# Reshaping a minibinder against a phage tail terminator-like protein

A tryptophan sits in a loop of the phage tail terminator-like protein from Bilophila wadsworthia, offering a binder its broad aromatic face. Around it, the site takes in a tyrosine, prolines, a pair of acidic residues and one side of a helix. We approach this surface with a helical minibinder of 93 residues. All structures and binding effects here are computed, not measured, and may be mistaken.

Target sequence: MSKQADYIAECLVKAYLDGGFNLPTAYENWAFSKPGPDEPWAALFLLPDKPRPVTLGPHGEDEHRGILQVDLHYPLNSGTAGINAKYNELASWFTAGRRFIHNGTGVSVRSCGRGRGREDDGWWTVPVSINWYSKLHRGV

Starting binder: GESASSLEALIALSIARNIYLIAARKYRKTGSKKAVKKEFKKLAKANKKQVLLAMKSPFAKRLKKWIKKQKDGVSASLKKFILRLFKEFAKSQ

Structure prediction before any mutation:
């Protein structure tokens, strides 16, 4: 068991919380009570990719990587200024090259971008993708 | 702390923050502490495990600090009221 890999997930959630986005936030496989239709909210998804070796041998390093996805949900028929401003907050916080450190483990942002807005279940929804990476000592 | 326990605690803290945000918005809409208390009870019951975890040391202190820092148009008195609701809920369990 590698505590460093577990620390990556903690680091990303802590970084999101420290960003101060002030949206009620849903997490995978946890109960969530959506706010009323005139209130924005977010959903967070941790999407790890498989590690790849950076160096060889049992004491080398692997690059862990993945996406922290933040789905922004804003009231329908209210234009896009609010959701766009929130995306800009996320992109400014998760700027390329920024490094977050938690319990000695560093996670770096490779990029932050967004997809197309669309209606989803009564909300105007914009998916935000934060591509992250972390080089960790290969565990035994 | 331990990674699995620590992740669950961070998520529980976030869920407690959700409850605060929704409760504070309820006050801004209604001006009513009664409406806030009703909304809080509904949300806390739906998220009992997470609220109890967030109210354990040291996470309770972190939640309190975060609530005090919010620039959300509600008074310090209302923030203290909501904090008391968290404490009363946790004690009643």
């Amino acid at each position: 068991m590698s505590k460093q890999a577990d620390y990556i997930a903690e680091c990303l959630v802590k970084a999101y919380l420290d960003g101060g986005f002030n949206l009620p936030t849903a997490y995978e496989n946890w109960a969530f009570s959506k706010p009323g239709p005139d209130e924005p909210w977010a959903a967070l998804f941790l999407l790890p990719d498989k590690p790849r070796p950076v160096t060889l041998g049992p004491h080398g390093e692997d690059e862990h990587r993945g996406i922290l996805q933040v789905d922004l949900h804003y009231p329908l028929n209210s234009g896009t200024a609010g959701i766009n401003a929130k995306y800009n907050e996320l992109a400014s916080w998760f700027t390329a090259g920024r490094r977050f450190i938690h319990n000695g483990t560093g996670v770096s942002v490779r990029s932050c971008g967004r997809g197309r807005g669309r209606e989803d279940d009564g909300w105007w929804t914009v998916p935000v993708s934060i591509n992250w990476y972390s080089k960790l000592h290969r565990g035994v | 702390g331990e990674s699995a326990s620590s992740l669950e605690a961070l998520i529980a803290l976030s869920i407690a923050r959700n409850i605060y945000l929704i409760a504070a918005r309820k006050y801004r809409k209604t001006g009513s502490k009664k409406a806030v208390k009703k909304e809080f009870k509904k949300l806390a019951k739906a998220n009992k495990k997470q609220v109890l975890l967030a109210m354990k040391s040291p996470f309770a202190k972190r939640l309190k600090k975060w609530i005090k820092k919010q620039k959300d148009g509600v008074s310090a008195s209302l923030k203290k009221f909501i904090l008391r609701l968290f404490k009363e809920f946790a004690k009643s369990q």

The binder's first helix makes most of the initial contacts, running from the target's Glu10 and Val13 past Tyr27 and Trp30 to Pro24 and Glu39. Each design is compared with the parent, meaning the best sequence so far.

## S3D + S5F + R25N

Together, S3D + S5F + R25N are predicted to boost binding. In the binder's opening loop, Ser3 and Ser5 have no steady target contact, whereas Asp3 grazes the target's His102 and Phe5 forms a backbone hydrogen bond with it. On the first helix, Asn25 replaces Arg25's salt bridge to target Glu39 with a hydrogen bond, and binder Lys29 loses its bridge to the same residue. The changes cannot be credited separately, and all pass into the new parent.

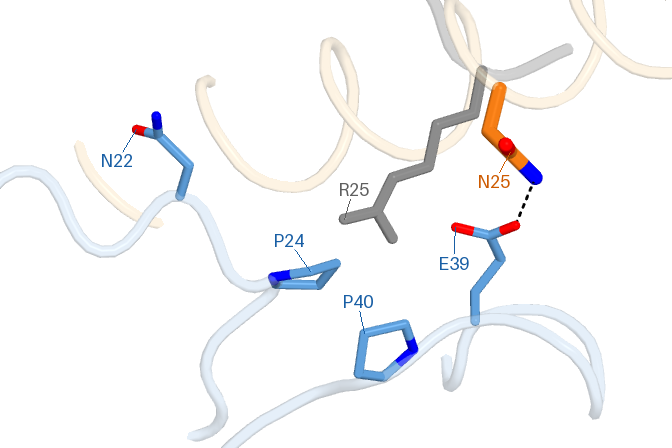
R25N near target Asn22, Pro24, Glu39 and Pro40, with the old side chain gray, the new one orange and target residues blue. In every panel, a dashed line is a polar contact in that particular model; some don't hold up in repeat predictions, and the text doesn't count them.

## I11L

I11L underperforms in silico. Binder Ile11, on the first helix, rests against the target's Tyr27 and Trp30, and leucine keeps both while adding Val13. The contacts alone do not explain the loss. Since these side chains are isomers, isoleucine's branch near the backbone may simply fit the rings better. Ile11 stays.

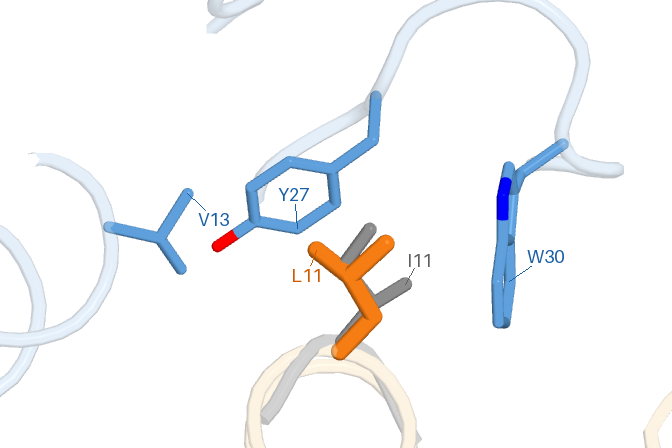
I11L beside target Val13, Tyr27 and Trp30.

## E2S + S14G

The pair E2S + S14G comes out ahead in the prediction. Binder position 2 has no steady contact in either form. In the first helix, Gly14 gives up serine's hydrogen bond to target Tyr27 and only brushes that ring and Leu17. Meanwhile, binder Ile15 gains contact with Tyr27, and Lys29 recovers its salt bridge to target Glu39. Removing a side chain may let the helix settle closer, though E2S could also contribute. Both changes are kept.

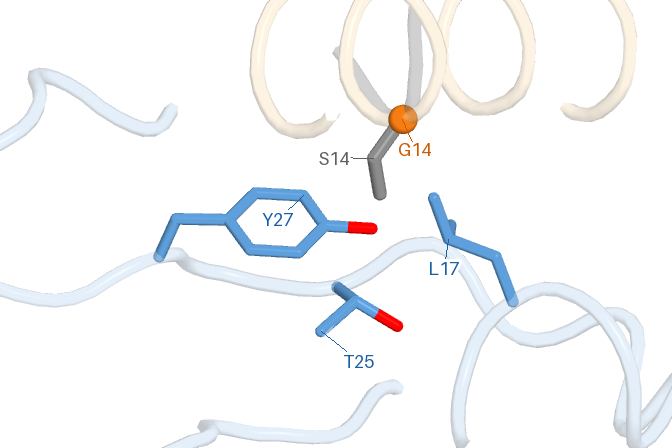
S14G with target Leu17, Thr25 and Tyr27.

## L10Y + N18M + R62Y

L10Y + N18M + R62Y is computed to be unfavorable. Binder Tyr10 extends leucine's contacts along the target helix to Val13 and His102. Met18 reaches target Phe32 but cannot make Asn18's hydrogen bond to the Thr25 backbone. On the binder's third helix, Tyr62 loses Arg62's salt bridge to target Asp18, along with its like-charge encounter with Lys14. The lost polar interactions may outweigh the added packing, and the parent stands.

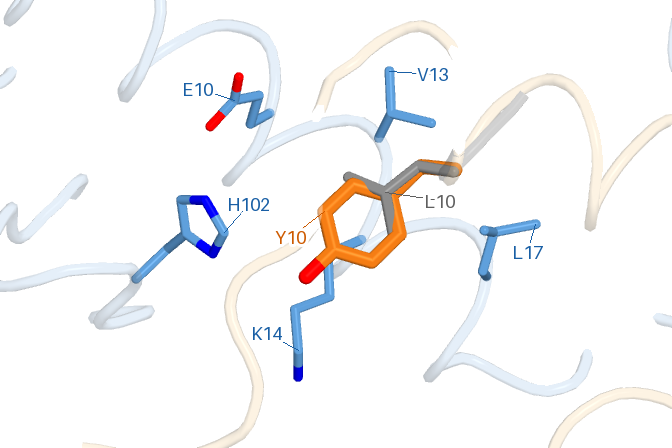
L10Y among target Glu10, Val13, Lys14, Leu17 and His102.

## I15S

On its own, I15S outperforms the parent in silico. Ile15 in the first helix lies against the target's Tyr27 and Trp30, while serine only skims Tyr27. Contacts appear elsewhere: binder Glu8 meets Trp30, Ile22 meets target Pro35, and binder Asn47 hydrogen-bonds to target Ser33. This suggests that the bulky residue holds the surfaces apart, so that trimming it lets others engage. Ser15 is carried forward.

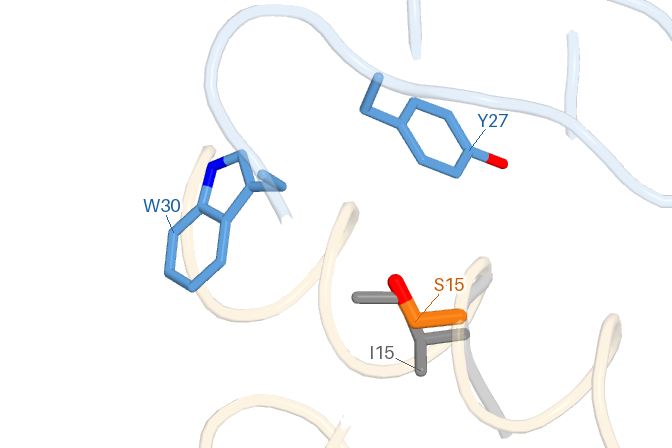
I15S next to target Tyr27 and Trp30.

## F5V + I22V + Q50H

Combining F5V + I22V + Q50H is predicted to diminish binding. Binder Val5 loses the backbone bond to target His102. The shorter Val22 lets go of target Pro35 and scarcely reaches Pro24. On the second helix, His50 stays against target Trp30 but lacks glutamine's hydrogen bond to the Ala31 backbone. The bond from binder Asn47 to target Ser33 also disappears. With losses so scattered, no single change can be blamed, and none is kept.

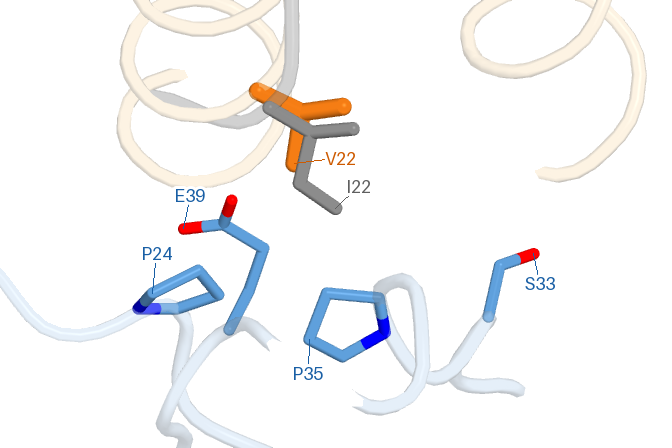
I22V with target Pro24, Ser33, Pro35 and Glu39.

## I11L with Ser15 in place

In the current parent, I11L comes out behind in the prediction. Leucine again adds target Val13 to its Tyr27 and Trp30 contacts, and both it and binder Ser15 now hydrogen-bond to Trp30. However, binder Lys49 leaves that tryptophan, and Gln50 loses its bond to target Ala31. The same result in two backgrounds points to a preference for isoleucine's shape, so Ile11 remains.

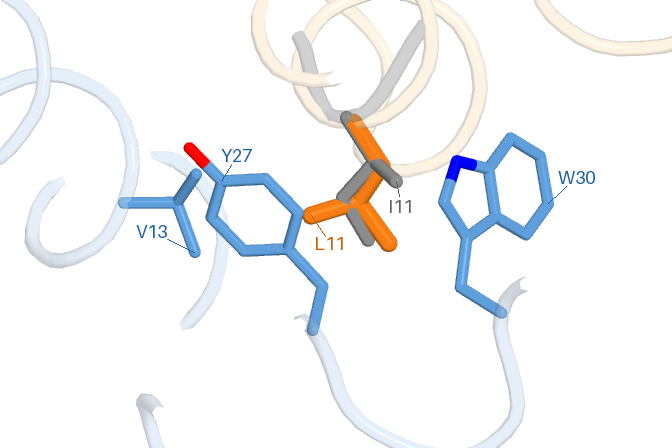
I11L against target Val13, Tyr27 and Trp30.

## F5S + K49R

F5S + K49R comes out level in the prediction. Returning binder position 5 to serine removes the backbone bond to target His102, while Arg49 on the second helix lies against target Trp30 as lysine does. Unless the changes offset each other, the His102 bond contributes little. The parent is retained.

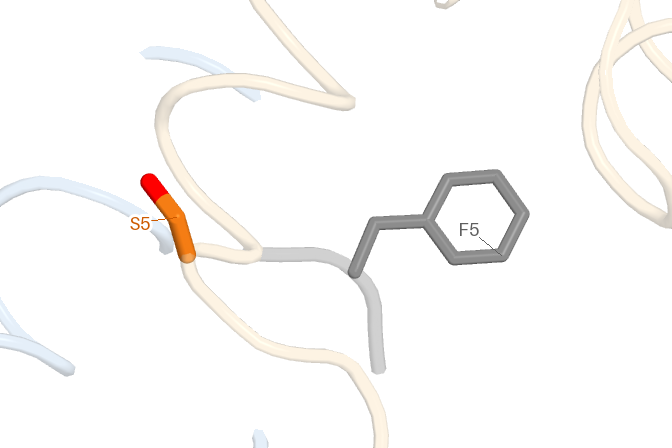
F5S, with the old binder laid onto the new pose and no target residue near enough to be drawn.

## E8K + Q70R

E8K + Q70R is computed to be neutral. Binder position 8, early in the first helix, touches target Trp30 with either charge, plausibly through the side chain's carbon stem. In a binder loop, Arg70 turns glutamine's faint contact with target Asn22 into a hydrogen bond, without evident benefit. Neither change is adopted.

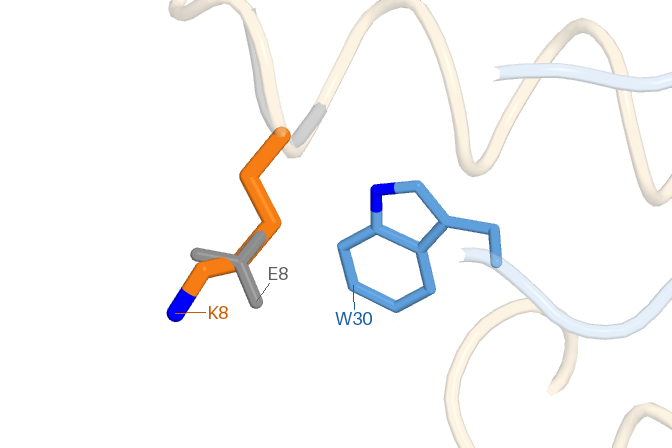
E8K beside target Trp30.

## L7Y + E8D + R17H

In silico, L7Y + E8D + R17H performs about as well as the parent. Binder Tyr7 preserves leucine's contacts with target Ala9, Glu10 and Val13, and Asp8 still meets Trp30. His17 gives up arginine's hydrogen bond to the target's Leu17 backbone and just grazes Asn22. These first-helix positions appear tolerant, and the parent carries on.

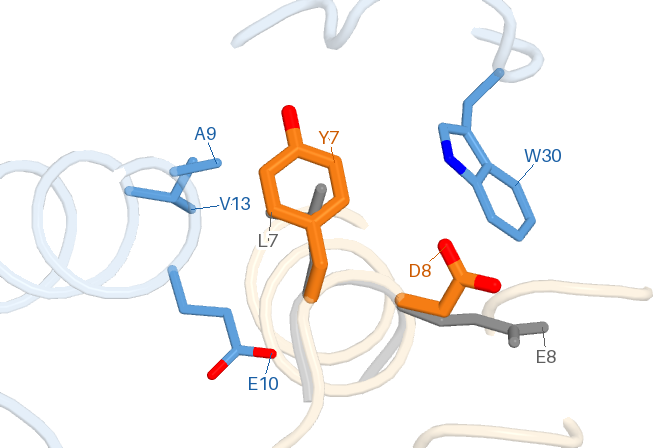
L7Y + E8D with target Ala9, Glu10, Val13 and Trp30.

## I11T + K29T + Q50F

The set I11T + K29T + Q50F underperforms in silico. Binder Thr11 still touches target Tyr27 and Trp30, but offers them a smaller, more polar surface. Thr29 drops the salt bridges to target Asp38 and Glu39. Phe50 keeps the Trp30 contact, yet its ring cannot replace glutamine's hydrogen bond to target Ala31. Any of these could cost something, and all are discarded.

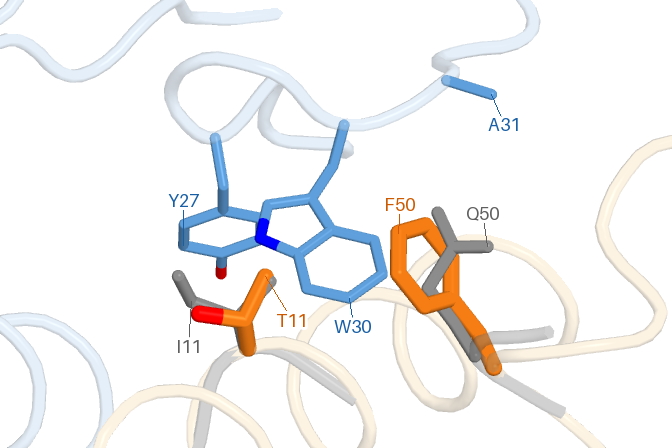
I11T + Q50F around target Tyr27, Trp30 and Ala31.

## E8M + L43I

No appreciable shift in binding is predicted for E8M + L43I. Binder Met8 lies on target Trp30 just as glutamate does, and Ile43 on the second helix firms up a faint contact with target Ser33. A greasier neighbor for the tryptophan brings no apparent reward here, so the parent is unchanged.

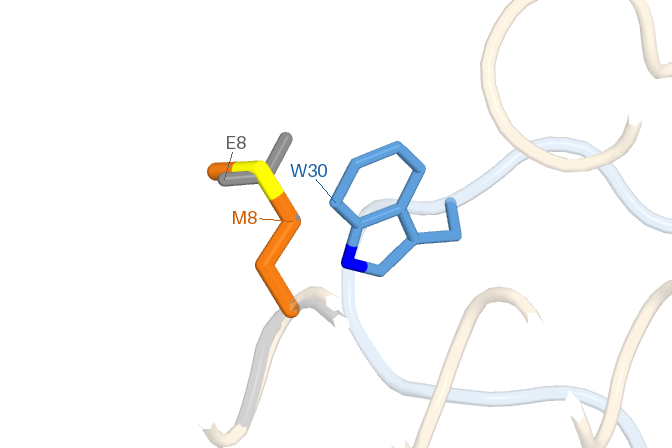
E8M next to target Trp30.

## G14V + I22M

G14V + I22M comes out behind in the prediction. Binder Val14 presses on target Leu17 and Thr25, where glycine leaves room, while Met22 keeps isoleucine's contacts with target Pro24 and Pro35. Valine may crowd a close approach, although the more flexible methionine could share the blame. The binder keeps Gly14 and Ile22.

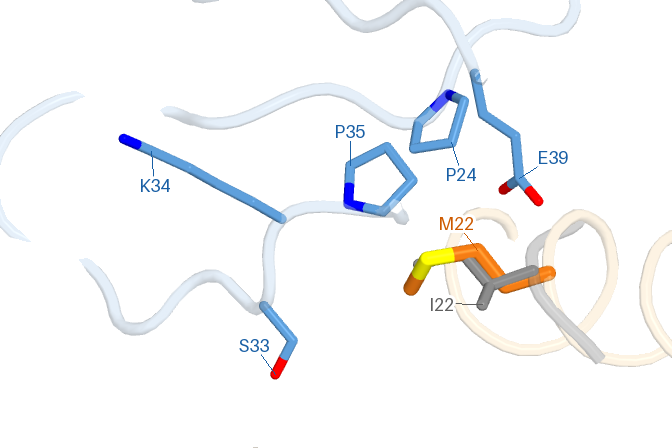
I22M with target Pro24, Ser33, Lys34, Pro35 and Glu39.

## N25L + K49R

With N25L + K49R, the design matches the parent in silico. Binder Leu25 touches target Glu39 but cannot hydrogen-bond to it, and Lys29 loses its bridge to target Asp38. Arg49 again preserves the Trp30 contact. Polar interactions at this acidic edge seem to count for little, perhaps because water competes for them. Neither change is kept.

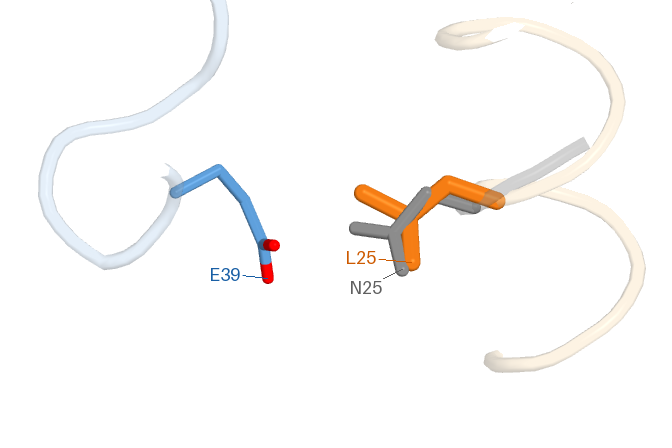
N25L beside target Glu39.

## L10Y + K29E

The computed effect of L10Y + K29E is neutral. Binder Tyr10 retains leucine's contacts with target Glu10, Lys14 and Leu17 and adds His102. Glu29 forfeits the salt bridges and places a negative charge near target Glu39. Barring compensation, both positions are permissive, which casts suspicion on N18M or R62Y in the earlier design containing Tyr10. The parent stays.

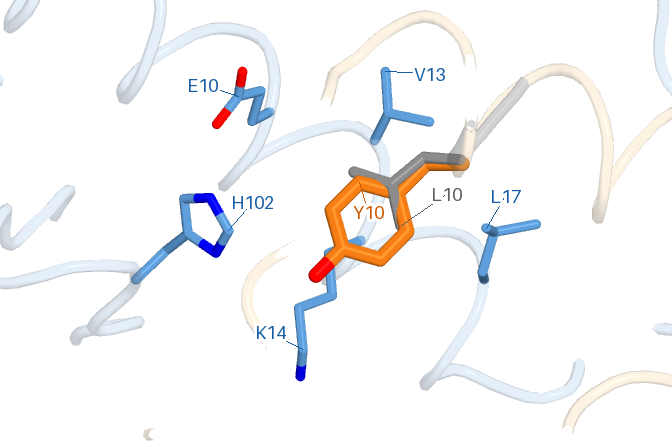
L10Y near target Glu10, Val13, Lys14, Leu17 and His102.

## G14Y + W66Q

G14Y + W66Q is predicted to diminish binding sharply. Binder Tyr14 pushes a large ring against target Leu17, and binder Leu10 loses its own contact with that residue. On the third helix, Gln66 gives up tryptophan's light touch on target Asn22. Crowding at position 14 fits the valine result, but removing Trp66 might also disturb the binder's fold. Both changes are dropped.

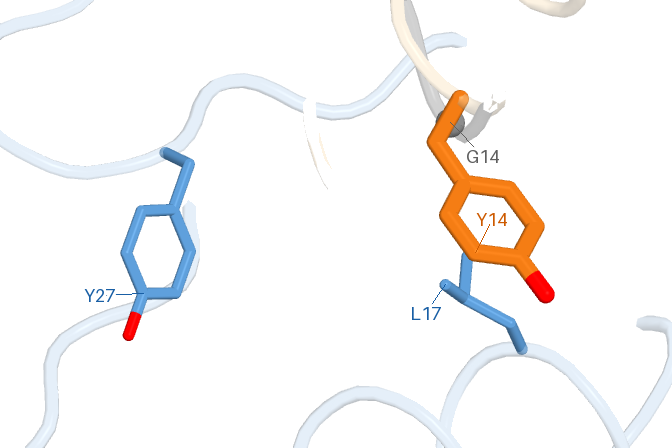
G14Y with target Leu17 and Tyr27.

## L7I

L7I makes little difference in the prediction. Like leucine, binder Ile7 lies against target Ala9, Glu10 and Val13 and keeps the backbone hydrogen bond to Glu10. This patch seems less selective about branching than the aromatic surface facing binder position 11. Leu7 is retained.

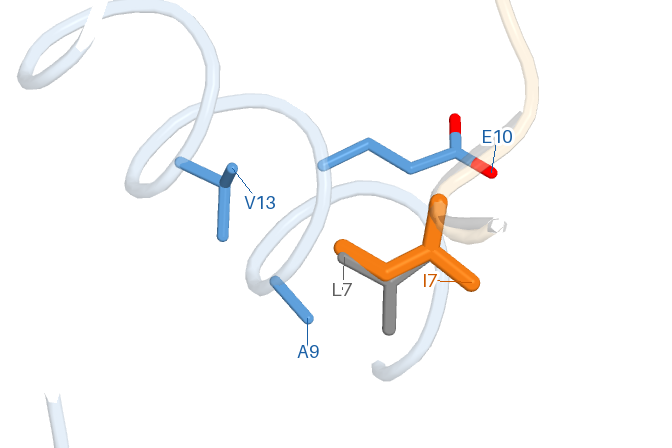
L7I against target Ala9, Glu10 and Val13.

## R17H + K29L

The pair R17H + K29L ties with the parent in silico. Binder His17 loses the hydrogen bond to the target's Leu17 backbone, and Leu29 has no steady contact in place of the bridges to target Asp38 and Glu39. Both interactions again look dispensable, suggesting that the earlier cost of I11T + K29T + Q50F lies at position 11 or 50. The parent is unchanged.

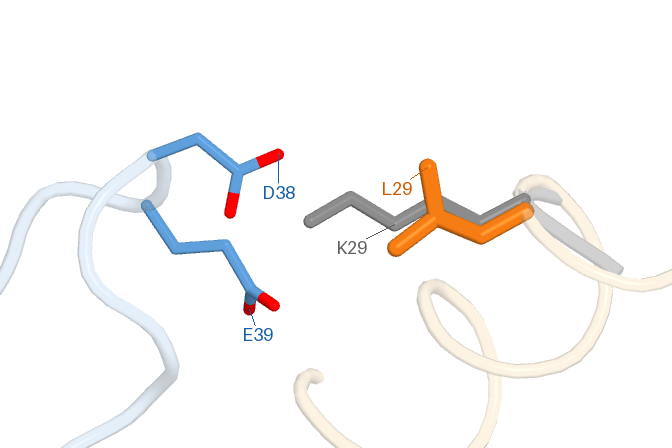
K29L near target Asp38 and Glu39.

## E8D

Alone, E8D is computed to be neutral. The shorter binder Asp8 still reaches target Trp30, although binder Lys49 slips off that ring. Neither the length of residue 8 nor the lysine contact appears critical, and Glu8 stays.

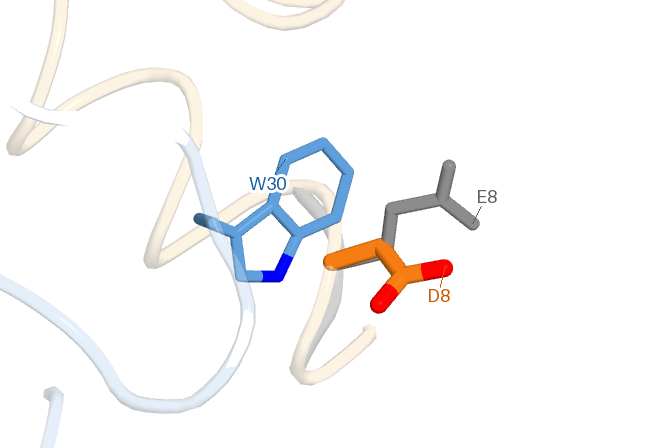
E8D beside target Trp30.

## The best design

The best design is the parent established by I15S, carrying E2S + S3D + S5F + S14G + I15S + R25N. It comes out far ahead of the starting binder in the prediction, and its interface is modelled with confidence.

Final binder: GSDAFSLEALIALGSARNIYLIAANKYRKTGSKKAVKKEFKKLAKANKKQVLLAMKSPFAKRLKKWIKKQKDGVSASLKKFILRLFKEFAKSQ

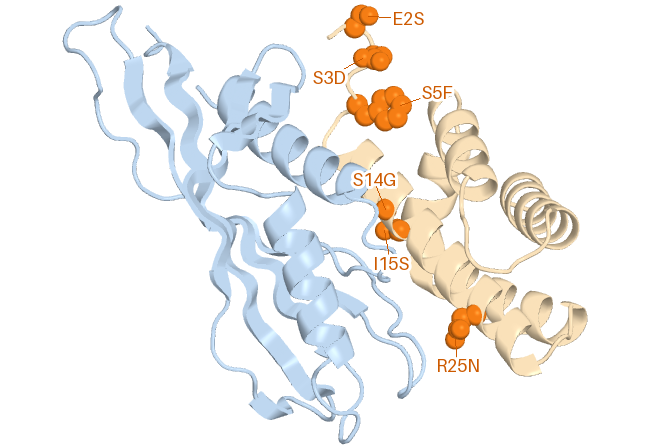
The whole final complex, with the target pale blue, the binder pale orange and side chains that differ from the start as orange spheres.

## What this target wants from a binder

The predictions favor a helix that lies close against the target's Leu17, Tyr27 and Trp30. They prefer isoleucine at binder position 11, with very small residues a turn along: glycine at 14 and serine at 15. Leucine at 11 and isoleucine at 15 are each disfavored in isolation. Bulk at 14 also looks worth avoiding, though it is tested only alongside other changes.

Around this center, the predictions favor keeping binder Asn18 and Gln50, whose amides hydrogen-bond to the target backbone at Thr25 and Ala31, and hydrophobic Ile22 against the target's Pro24 and Pro35. That evidence comes from combined changes, as does the case for leaving binder Arg62 and Trp66 alone. Binder Leu21 covers target Asn22 to Pro24 but is never varied.

Binder positions 7 and 10 accept aliphatic or aromatic side chains against the target helix, while 5, 8, 17, 25, 29 and 49 tolerate substitution. Overall, the predictions favor a close fit at the target's aromatic residues over extra bulk or salt bridges at its acidic edge.